# Side-chain swaps in a nanobody against arsenate reductase

The target, arsenate reductase (glutaredoxin) from Actinomycetota: MDPVTVFHNPRCSKSRGALELLRARGIEPVVVEYLKDPLDRAGLERILGATGVAPAALVRNDGRFRELGLDRADCATREQVVGVLLAHPELMERPVVFVGERAVIARPPEKVAELLD

The starting nanobody, the binder: QVQLVESGGGLVQAGGSLRLSCAASGFTSSIFFMYWYRQAPGKEREWVAAILAGFNRIEYADSVKGRFTISRDNAKNTVYLQMNSLKPEDTAVYYCYVQDSRSYWGQGTQVTVSA

Folding the sequences together gives this model.
């Protein structure tokens, strides 16, 4: 019965997949399109804390990362990762799903089920 | 300990307004996730408005955008839901939900919107 919040990118298949799984279970989440209104430092830090992922795992290693001339060696610490994601919100790994204050990066989307049971 | 007391429900004609209150006591945390949910007869409980305080955001369900406003008075530890332009479809029991390190639900307050 805990509320569910999804940090969503509509262009991401895993992000759409997580919403589909929640809705198939009769759960309508709060959907935050973080690219329309990017997260601040406190929000990014909360995601790192709640997911418990190594900071580097929150930064995507994709073509956009390369286009920006970024180096994975500079995305290792919490402070480095928060700085990168403040400047380049599109690089945040998604979807991030909260159930209450517990969270996962739902890749694959089925990881959402870990928070529900 | 922590208590949530909802008030402000009632009977109103379509097009009218109501303001729901959720008075919260016993909280000491600086972090709140605060929601208003509703449950119509025979339907699943659904969220309508949320303050995601940890993310400095307010979100609304599509069905209430532009009509409902969620707000918070930290001095009074109270969460409000201003409901304008009410429709019969808004008839439901409205629940306050607050999360700190733990989850708390209110008892609910009935809102009935007559045609």

The site spans target strands (Thr5, Phe7, Val30 to Val32, Phe98), a helix (Ala42, Gly43, Arg46, Ile47) and loops (including Pro3, Asp37 to Asp40, Gly100 and Glu101). All structures and binding effects here come from prediction, not laboratory tests.

Residues are numbered sequentially along each chain, without an antibody scheme. Each trial alters the best binder so far, called the parent.

## Trial 1: Gly54Tyr

Is Gly54Tyr expected to increase affinity for the target?

No; a large decrease is expected. The binder's Gly54, in CDR2, grazes target Ala42, Gly43 and Arg46, and with tyrosine there is no reliable pose. Glycine has no side chain, so a ring probably crowds this helix. The parent stays.

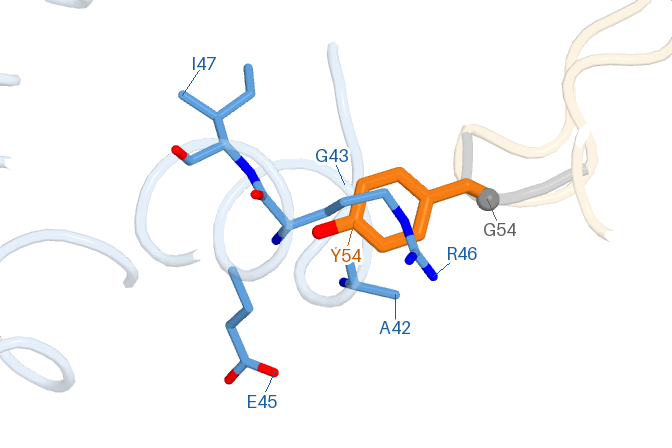
Gly54Tyr overlaid on the parent's pose near target Ala42, Gly43 and Arg46, with the old residue gray, the new orange and the target blue. In every panel, a dashed line is a polar contact in that particular model; the text goes by what most predictions agree on, which may be fewer bonds.

## Trial 2: Phe33Ser

How is predicted binding affected by Phe33Ser?

It isn't, really. The binder's Phe33, in CDR1, only brushes target Arg46 and Gly100, and serine makes no lasting contact. A few contacts elsewhere lapse, including binder Tyr35's hydrogen bond to target Thr5. The ring seems to contribute little in this parent, which is retained.

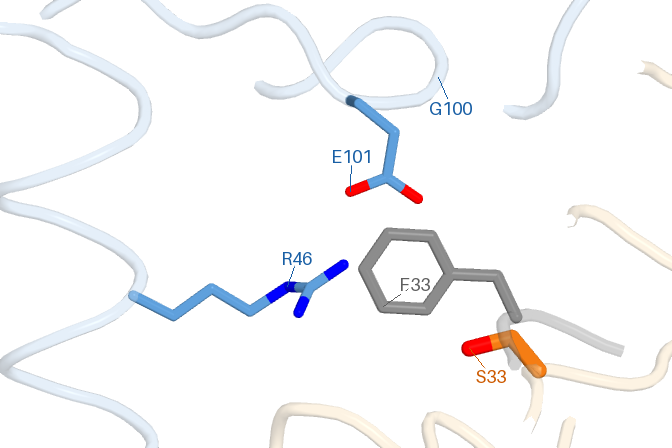
Phe33Ser with target Arg46, Gly100 and Glu101.

## Trial 3: Asn56Gly

Does Asn56Gly weaken the modelled interaction?

No, it is essentially unaffected. Neither asparagine nor glycine at this CDR2 position touches the target consistently, so there is apparently little to lose. The parent keeps Asn56.

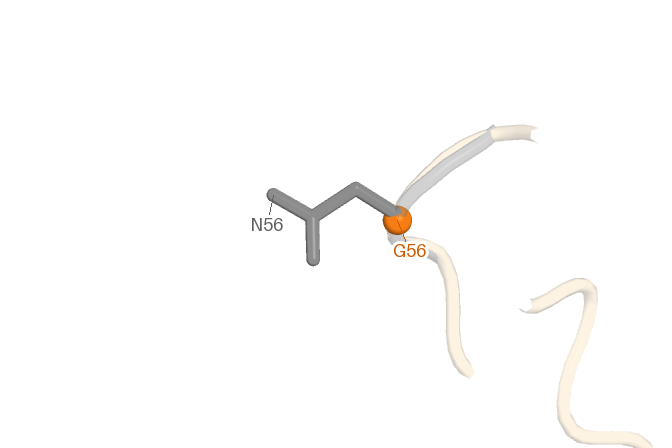
Asn56Gly, with no target residue near enough to draw.

## Trial 4: Leu52Tyr, Gly54Glu, Arg57His, Ser101Asn

Are these swaps expected to raise affinity?

No; a large drop is expected, with no dependable pose. In the parent, CDR2's Arg57 forms a salt bridge with target Asp37, which the shorter, mostly neutral histidine is unlikely to reproduce. Binder Leu52 and Ser101 touch the target only lightly. Filling the space at Gly54 is a suspect, though no swap is isolated, and none is kept.

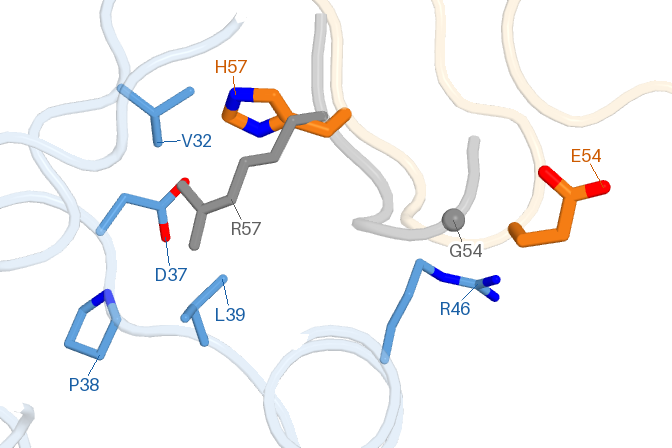
Arg57His and Gly54Glu overlaid on the parent's pose near target Val32, Asp37 and Arg46.

## Trial 5: Ile31Val, Ala50Pro, Leu52Phe, Phe55Val

How do these swaps affect predicted binding?

Very negatively, leaving no credible pose. The parent's Phe55, in CDR2, sits in a largely nonpolar patch of target Phe7, Leu39, Gly43, Arg46, Ile47 and Phe98. Valine is probably too short to fill it. The other swapped residues make only glancing contacts, though proline could distort the backbone. The cause stays uncertain and the parent stands.

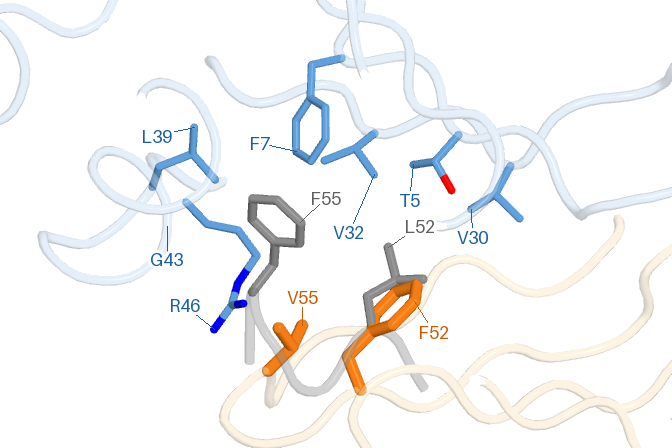
Phe55Val and Leu52Phe overlaid on the parent's pose near target Phe7, Val30 and Leu39.

## Trial 6: Gly54Glu, Phe55Gln, Arg57Asn, Tyr97Leu

Does this combination weaken the predicted interaction?

Yes, greatly, and no pose can be trusted. It crowds binder position 54, makes 55 polar and removes the charge at 57. It also takes away the CDR3 ring of Tyr97, which rests on target Pro3. Any of these could contribute, and all are dropped.

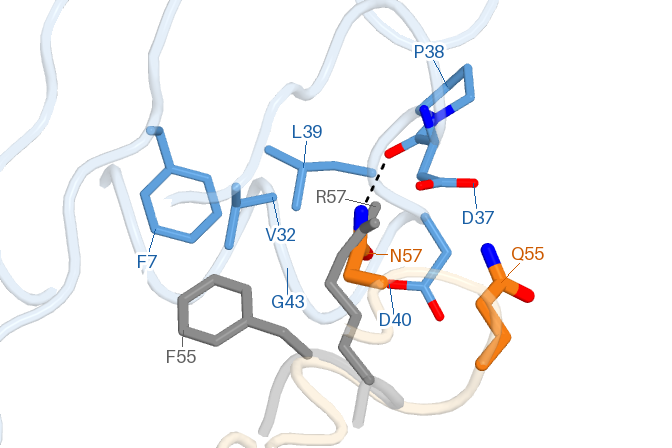
Arg57Asn and Phe55Gln with target Phe7, Asp37 and Leu39.

## Trial 7: Tyr35Pro, Leu52His, Gly54Thr, Phe55Tyr

Is affinity expected to rise with these swaps?

No; it is expected to fall sharply, with no convincing pose. Proline removes the CDR1 ring that covers target Pro3 and Val30, while tyrosine at binder position 55 brings a hydroxyl to a greasy patch. With positions 52 and 54 also altered, the blame cannot be divided. The parent remains.

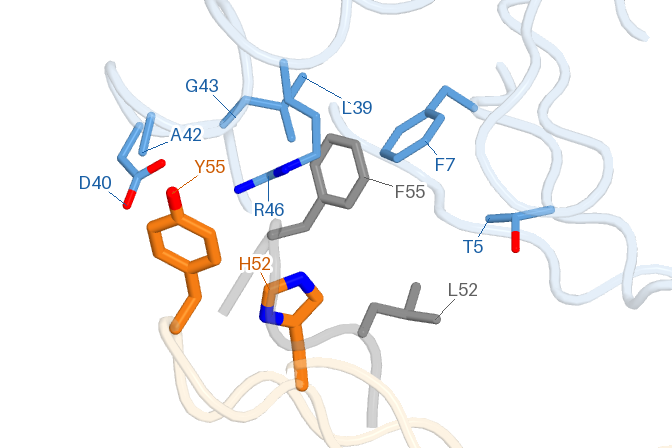
Phe55Tyr and Leu52His overlaid on the parent's pose near target Thr5, Phe7 and Leu39.

## Trial 8: Arg57Thr

How is predicted binding affected by Arg57Thr?

Positively. Threonine keeps arginine's packing against target Val32 and Asp37, but gives up the salt bridge and the hydrogen bonds to the backbone of target Asp37 and Pro38. Binder Glu59 also ends up near that like-charged Asp37, and binder Phe55 leaves target Phe98.

In exchange, binder Phe32 meets target Ala42, and binder Gln99 hydrogen-bonds to target Arg46. The compact side chain may let the loops settle better, and an exposed salt bridge often earns little because water competes for both charges. This design becomes the parent.

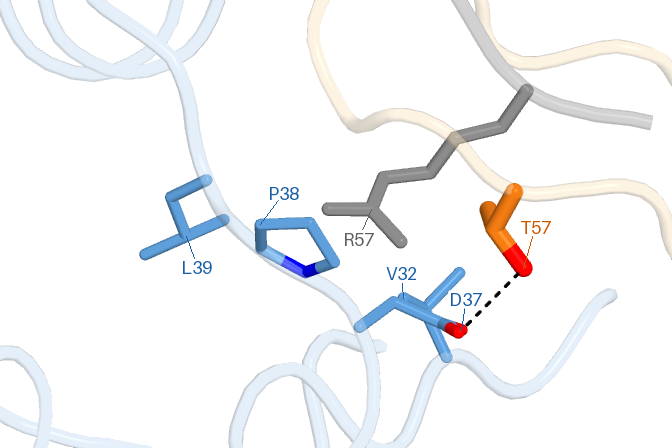
Arg57Thr with target Val32, Asp37 and Pro38.

## Trial 9: Phe33Leu, Gly54Val, Glu59Ile, Gln99Asn

Do these swaps weaken the modelled interaction?

Yes, severely, and no reliable pose emerges. In this parent, Gly54 makes a backbone hydrogen bond with target Gly43, a close approach that valine may block. Asparagine may fall short of Gln99's partners, target Arg46 and Gly100. Binder Phe33's contact with target Phe98 is also at stake, and any benefit from removing Glu59's charge is hidden. Nothing is carried forward.

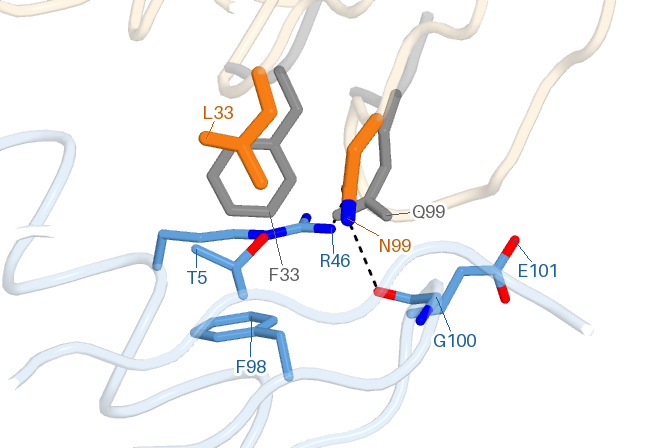
Gln99Asn and Phe33Leu with target Arg46, Phe98 and Gly100.

## Trial 10: Ile31Val, Tyr35Phe, Ala53Pro, Ser101Thr

Are these swaps expected to increase affinity?

Yes, a large increase is expected. Binder Phe35 still covers target Pro3 and Val30, without tyrosine's hydrogen bond to target Thr5. Binder Val31 and Pro53 make no steady contact, though proline may stiffen CDR2, and Thr101, like serine, only skims target Arg46 and Glu101.

Elsewhere, binder Phe33 gains packing on target Thr5, binder Ser103 hydrogen-bonds to target Glu101, and binder Glu59 leaves target Asp37. No single swap can be credited, and all four enter the new parent.

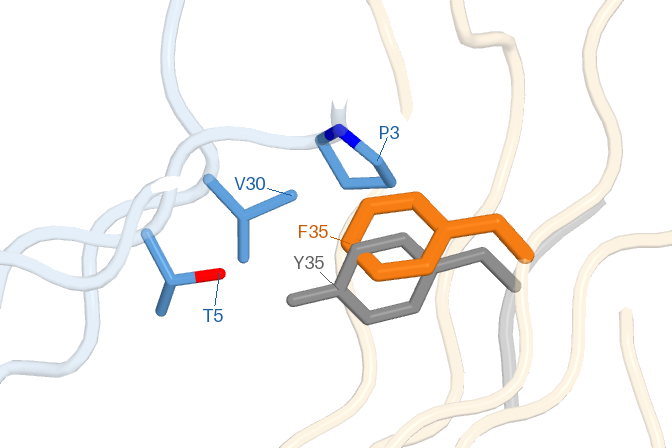
Tyr35Phe with target Pro3, Thr5 and Val30.

## Trial 11: Phe55Ile

What does Phe55Ile do to predicted binding?

It lowers it. Phenylalanine reaches target Phe7, Leu39, Gly43, Arg46 and Ile47, whereas isoleucine lies along the target loop from Pro38 to Asp40. Binder Phe32 and Phe33 pick up new contacts, but binder Asn56 loses its hydrogen bond to the backbone of target Pro38. Being hydrophobic seems insufficient without the ring's reach and shape. Phe55 stays.

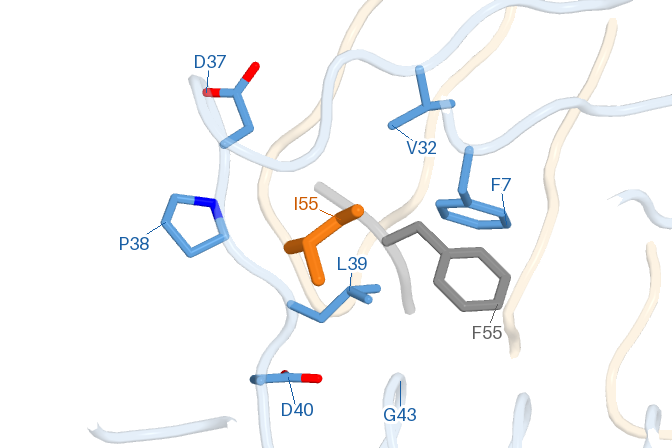
Phe55Ile with target Phe7, Pro38, Leu39 and Asp40.

## Trial 12: Asp100His

Does Asp100His weaken the predicted interaction?

Yes, by a wide margin. The binder's Asp100, in CDR3, hydrogen-bonds through its backbone to target Arg46, which histidine hardly reaches. The bond from binder Ser103 to target Glu101 also goes, although binder Gly54 gains backbone bonds. Since the lost Arg46 bond comes from the backbone, aspartate may act indirectly, by shaping the loop or offering a negative charge near the arginine. The swap is dropped.

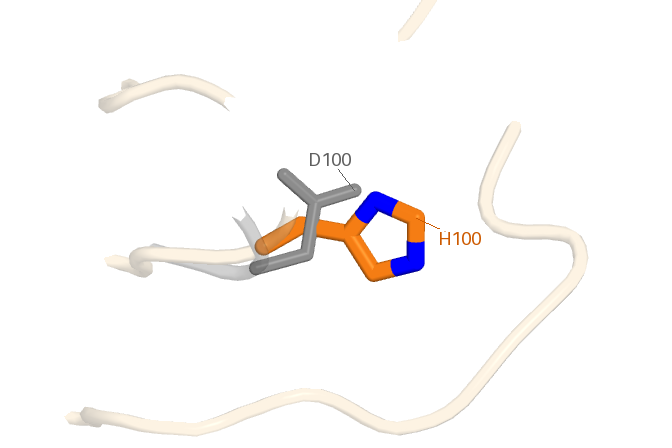
Asp100His, with no target residue close enough to show.

## Trial 13: Phe35Val, Phe55Tyr, Gln99Trp, Thr101Val

Is this set expected to improve affinity?

No; a steep decrease is expected, with no trustworthy pose. Tryptophan is unlikely to reproduce binder Gln99's hydrogen bonds to target Arg46 and Gly100, and position 55 again carries a hydroxyl. Those are plausible causes, but they cannot be separated from the two valines. The parent is unchanged.

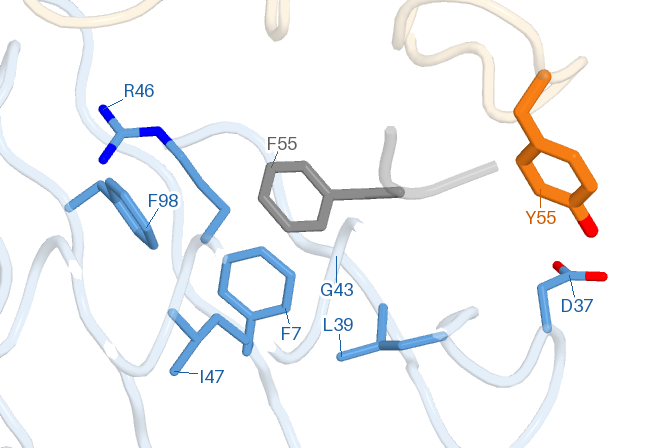
Phe55Tyr overlaid on the parent's pose near target Phe7, Leu39 and Ile47.

## Trial 14: Tyr97Ile

How is modelled binding affected by Tyr97Ile?

Very negatively. Isoleucine still touches target Pro3, but the whole binder shifts. Its Phe32 leaves target Ala42, its Phe33 leaves target Thr5, and its framework Trp47 trades a backbone partner, target Glu28, for Pro29. Aromatic rings stack well on proline, so tyrosine may set the docking angle in a way a branched chain cannot. Tyr97 is retained.

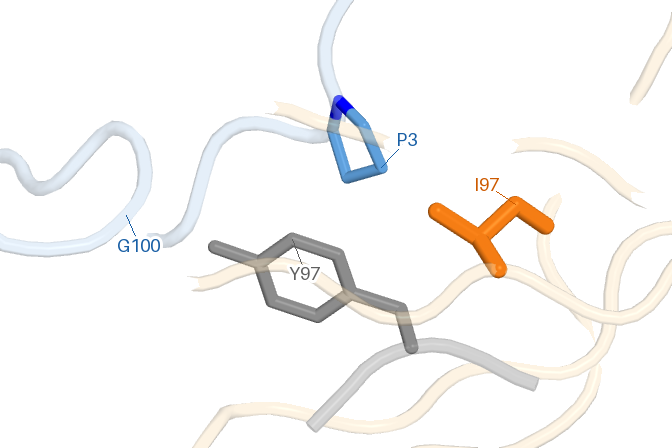
Tyr97Ile with target Pro3 and Gly100.

## Trial 15: Gly54Tyr, Glu59Met, Tyr97Met, Thr101Gln

Do these swaps weaken the predicted interaction?

Yes, greatly, and the binder docks differently. Its Tyr54 now lies on target Phe7, Val32 and Leu39. Its Met59 adds target Pro3 to Val30, while Met97 abandons Pro3 for target Glu101, and Gln101 makes only faint contacts. Binder Phe32 loses target Ala42 and Arg46. The new packing apparently fails to repay the displacement, though no one swap can be blamed. The parent stands.

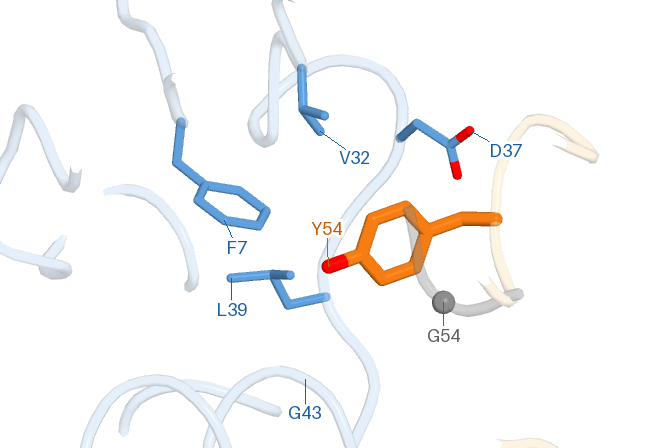
Gly54Tyr with target Phe7, Val32 and Leu39, the parent overlaid on the variant's pose.

## Trial 16: Phe35Ile

Is Phe35Ile expected to increase affinity?

No; essentially no change is expected. Isoleucine loses target Pro3 and only grazes target Val30. Binder Ala50 gains packing on that valine, and binder Trp47 and Gly54 gain hydrogen bonds to the target backbone, which may compensate. The parent keeps Phe35.

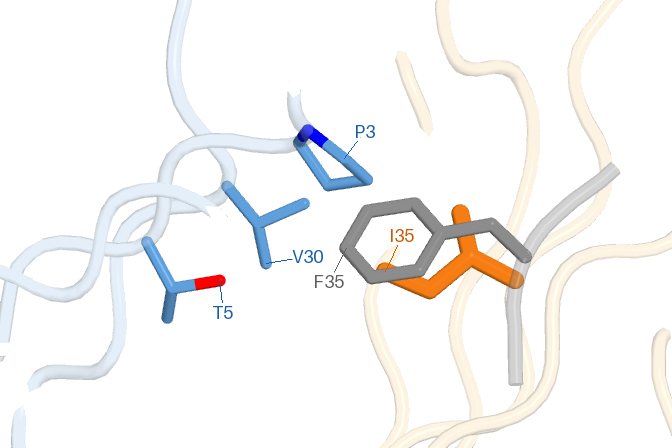
Phe35Ile with target Pro3, Thr5 and Val30.

## Trial 17: Phe32Asn, Leu52Tyr, Phe55Thr, Glu59Ser

How do these swaps affect predicted binding?

Very negatively, with no dependable pose. Small polar groups replace binder Phe32, which rests on target Ala42 and Arg46, and binder Phe55. Serine shortens the side chain touching target Val30, and tyrosine adds bulk at binder position 52. Lost nonpolar packing is a likely but unisolated cause. None is kept.

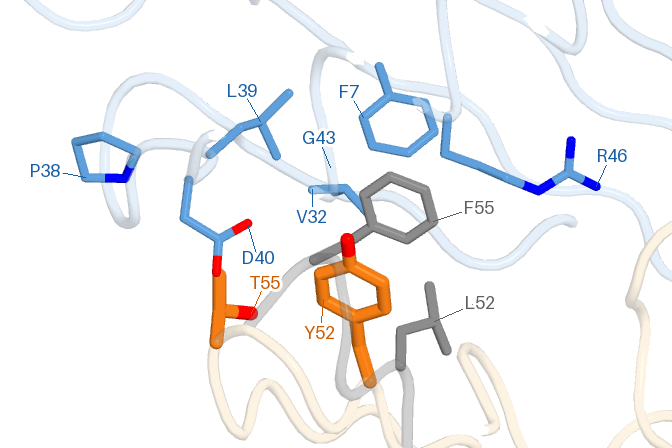
Phe55Thr and Leu52Tyr overlaid on the parent's pose near target Phe7, Leu39 and Arg46.

## What this target wants

The best design comes from trial 10 and carries Ile31Val, Tyr35Phe, Ala53Pro, Arg57Thr and Ser101Thr. Its interface is modelled with confidence, and it is predicted to bind far better than the start.

Its sequence: QVQLVESGGGLVQAGGSLRLSCAASGFTSSVFFMFWYRQAPGKEREWVAAILPGFNTIEYADSVKGRFTISRDNAKNTVYLQMNSLKPEDTAVYYCYVQDTRSYWGQGTQVTVSA

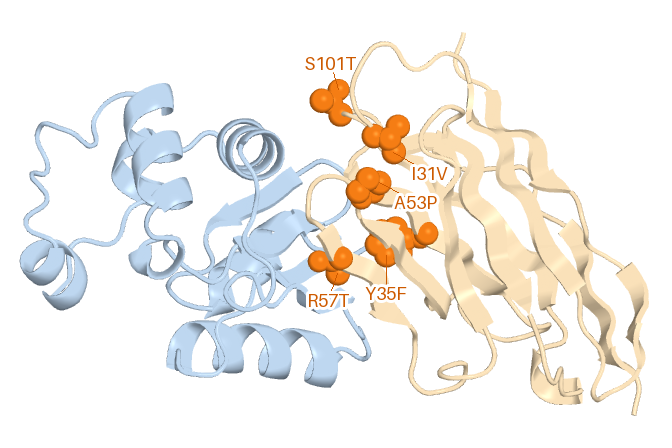
The final complex, with the target pale blue, the binder pale orange and side chains that differ from the start as orange spheres.

In CDR2, the predictions favor phenylalanine at binder position 55, filling the patch around target Phe7, Leu39 and Ile47. They favor glycine at 54, beside the helix, and compact threonine over arginine at 57, against target Val32.

In CDR3, they favor tyrosine at binder position 97 on target Pro3, and aspartate at 100 by target Arg46. Binder Gln99 and Ser103 supply hydrogen bonds around target Arg46, Gly100 and Glu101, though neither is tested alone. Binder Phe32, Tyr37 and Trp47 add aromatic packing, also without separate tests.

Position 35 accepts phenylalanine or isoleucine. Positions 33 and 56 tolerate smaller residues in the starting design, but both acquire contacts later, so that freedom may not carry over.

The predictions argue against adding a side chain at 54, replacing the rings at 55 or 97, or putting histidine at 100. They also warn against valuing a contact in isolation, since a salt bridge is lost here while predicted binding improves.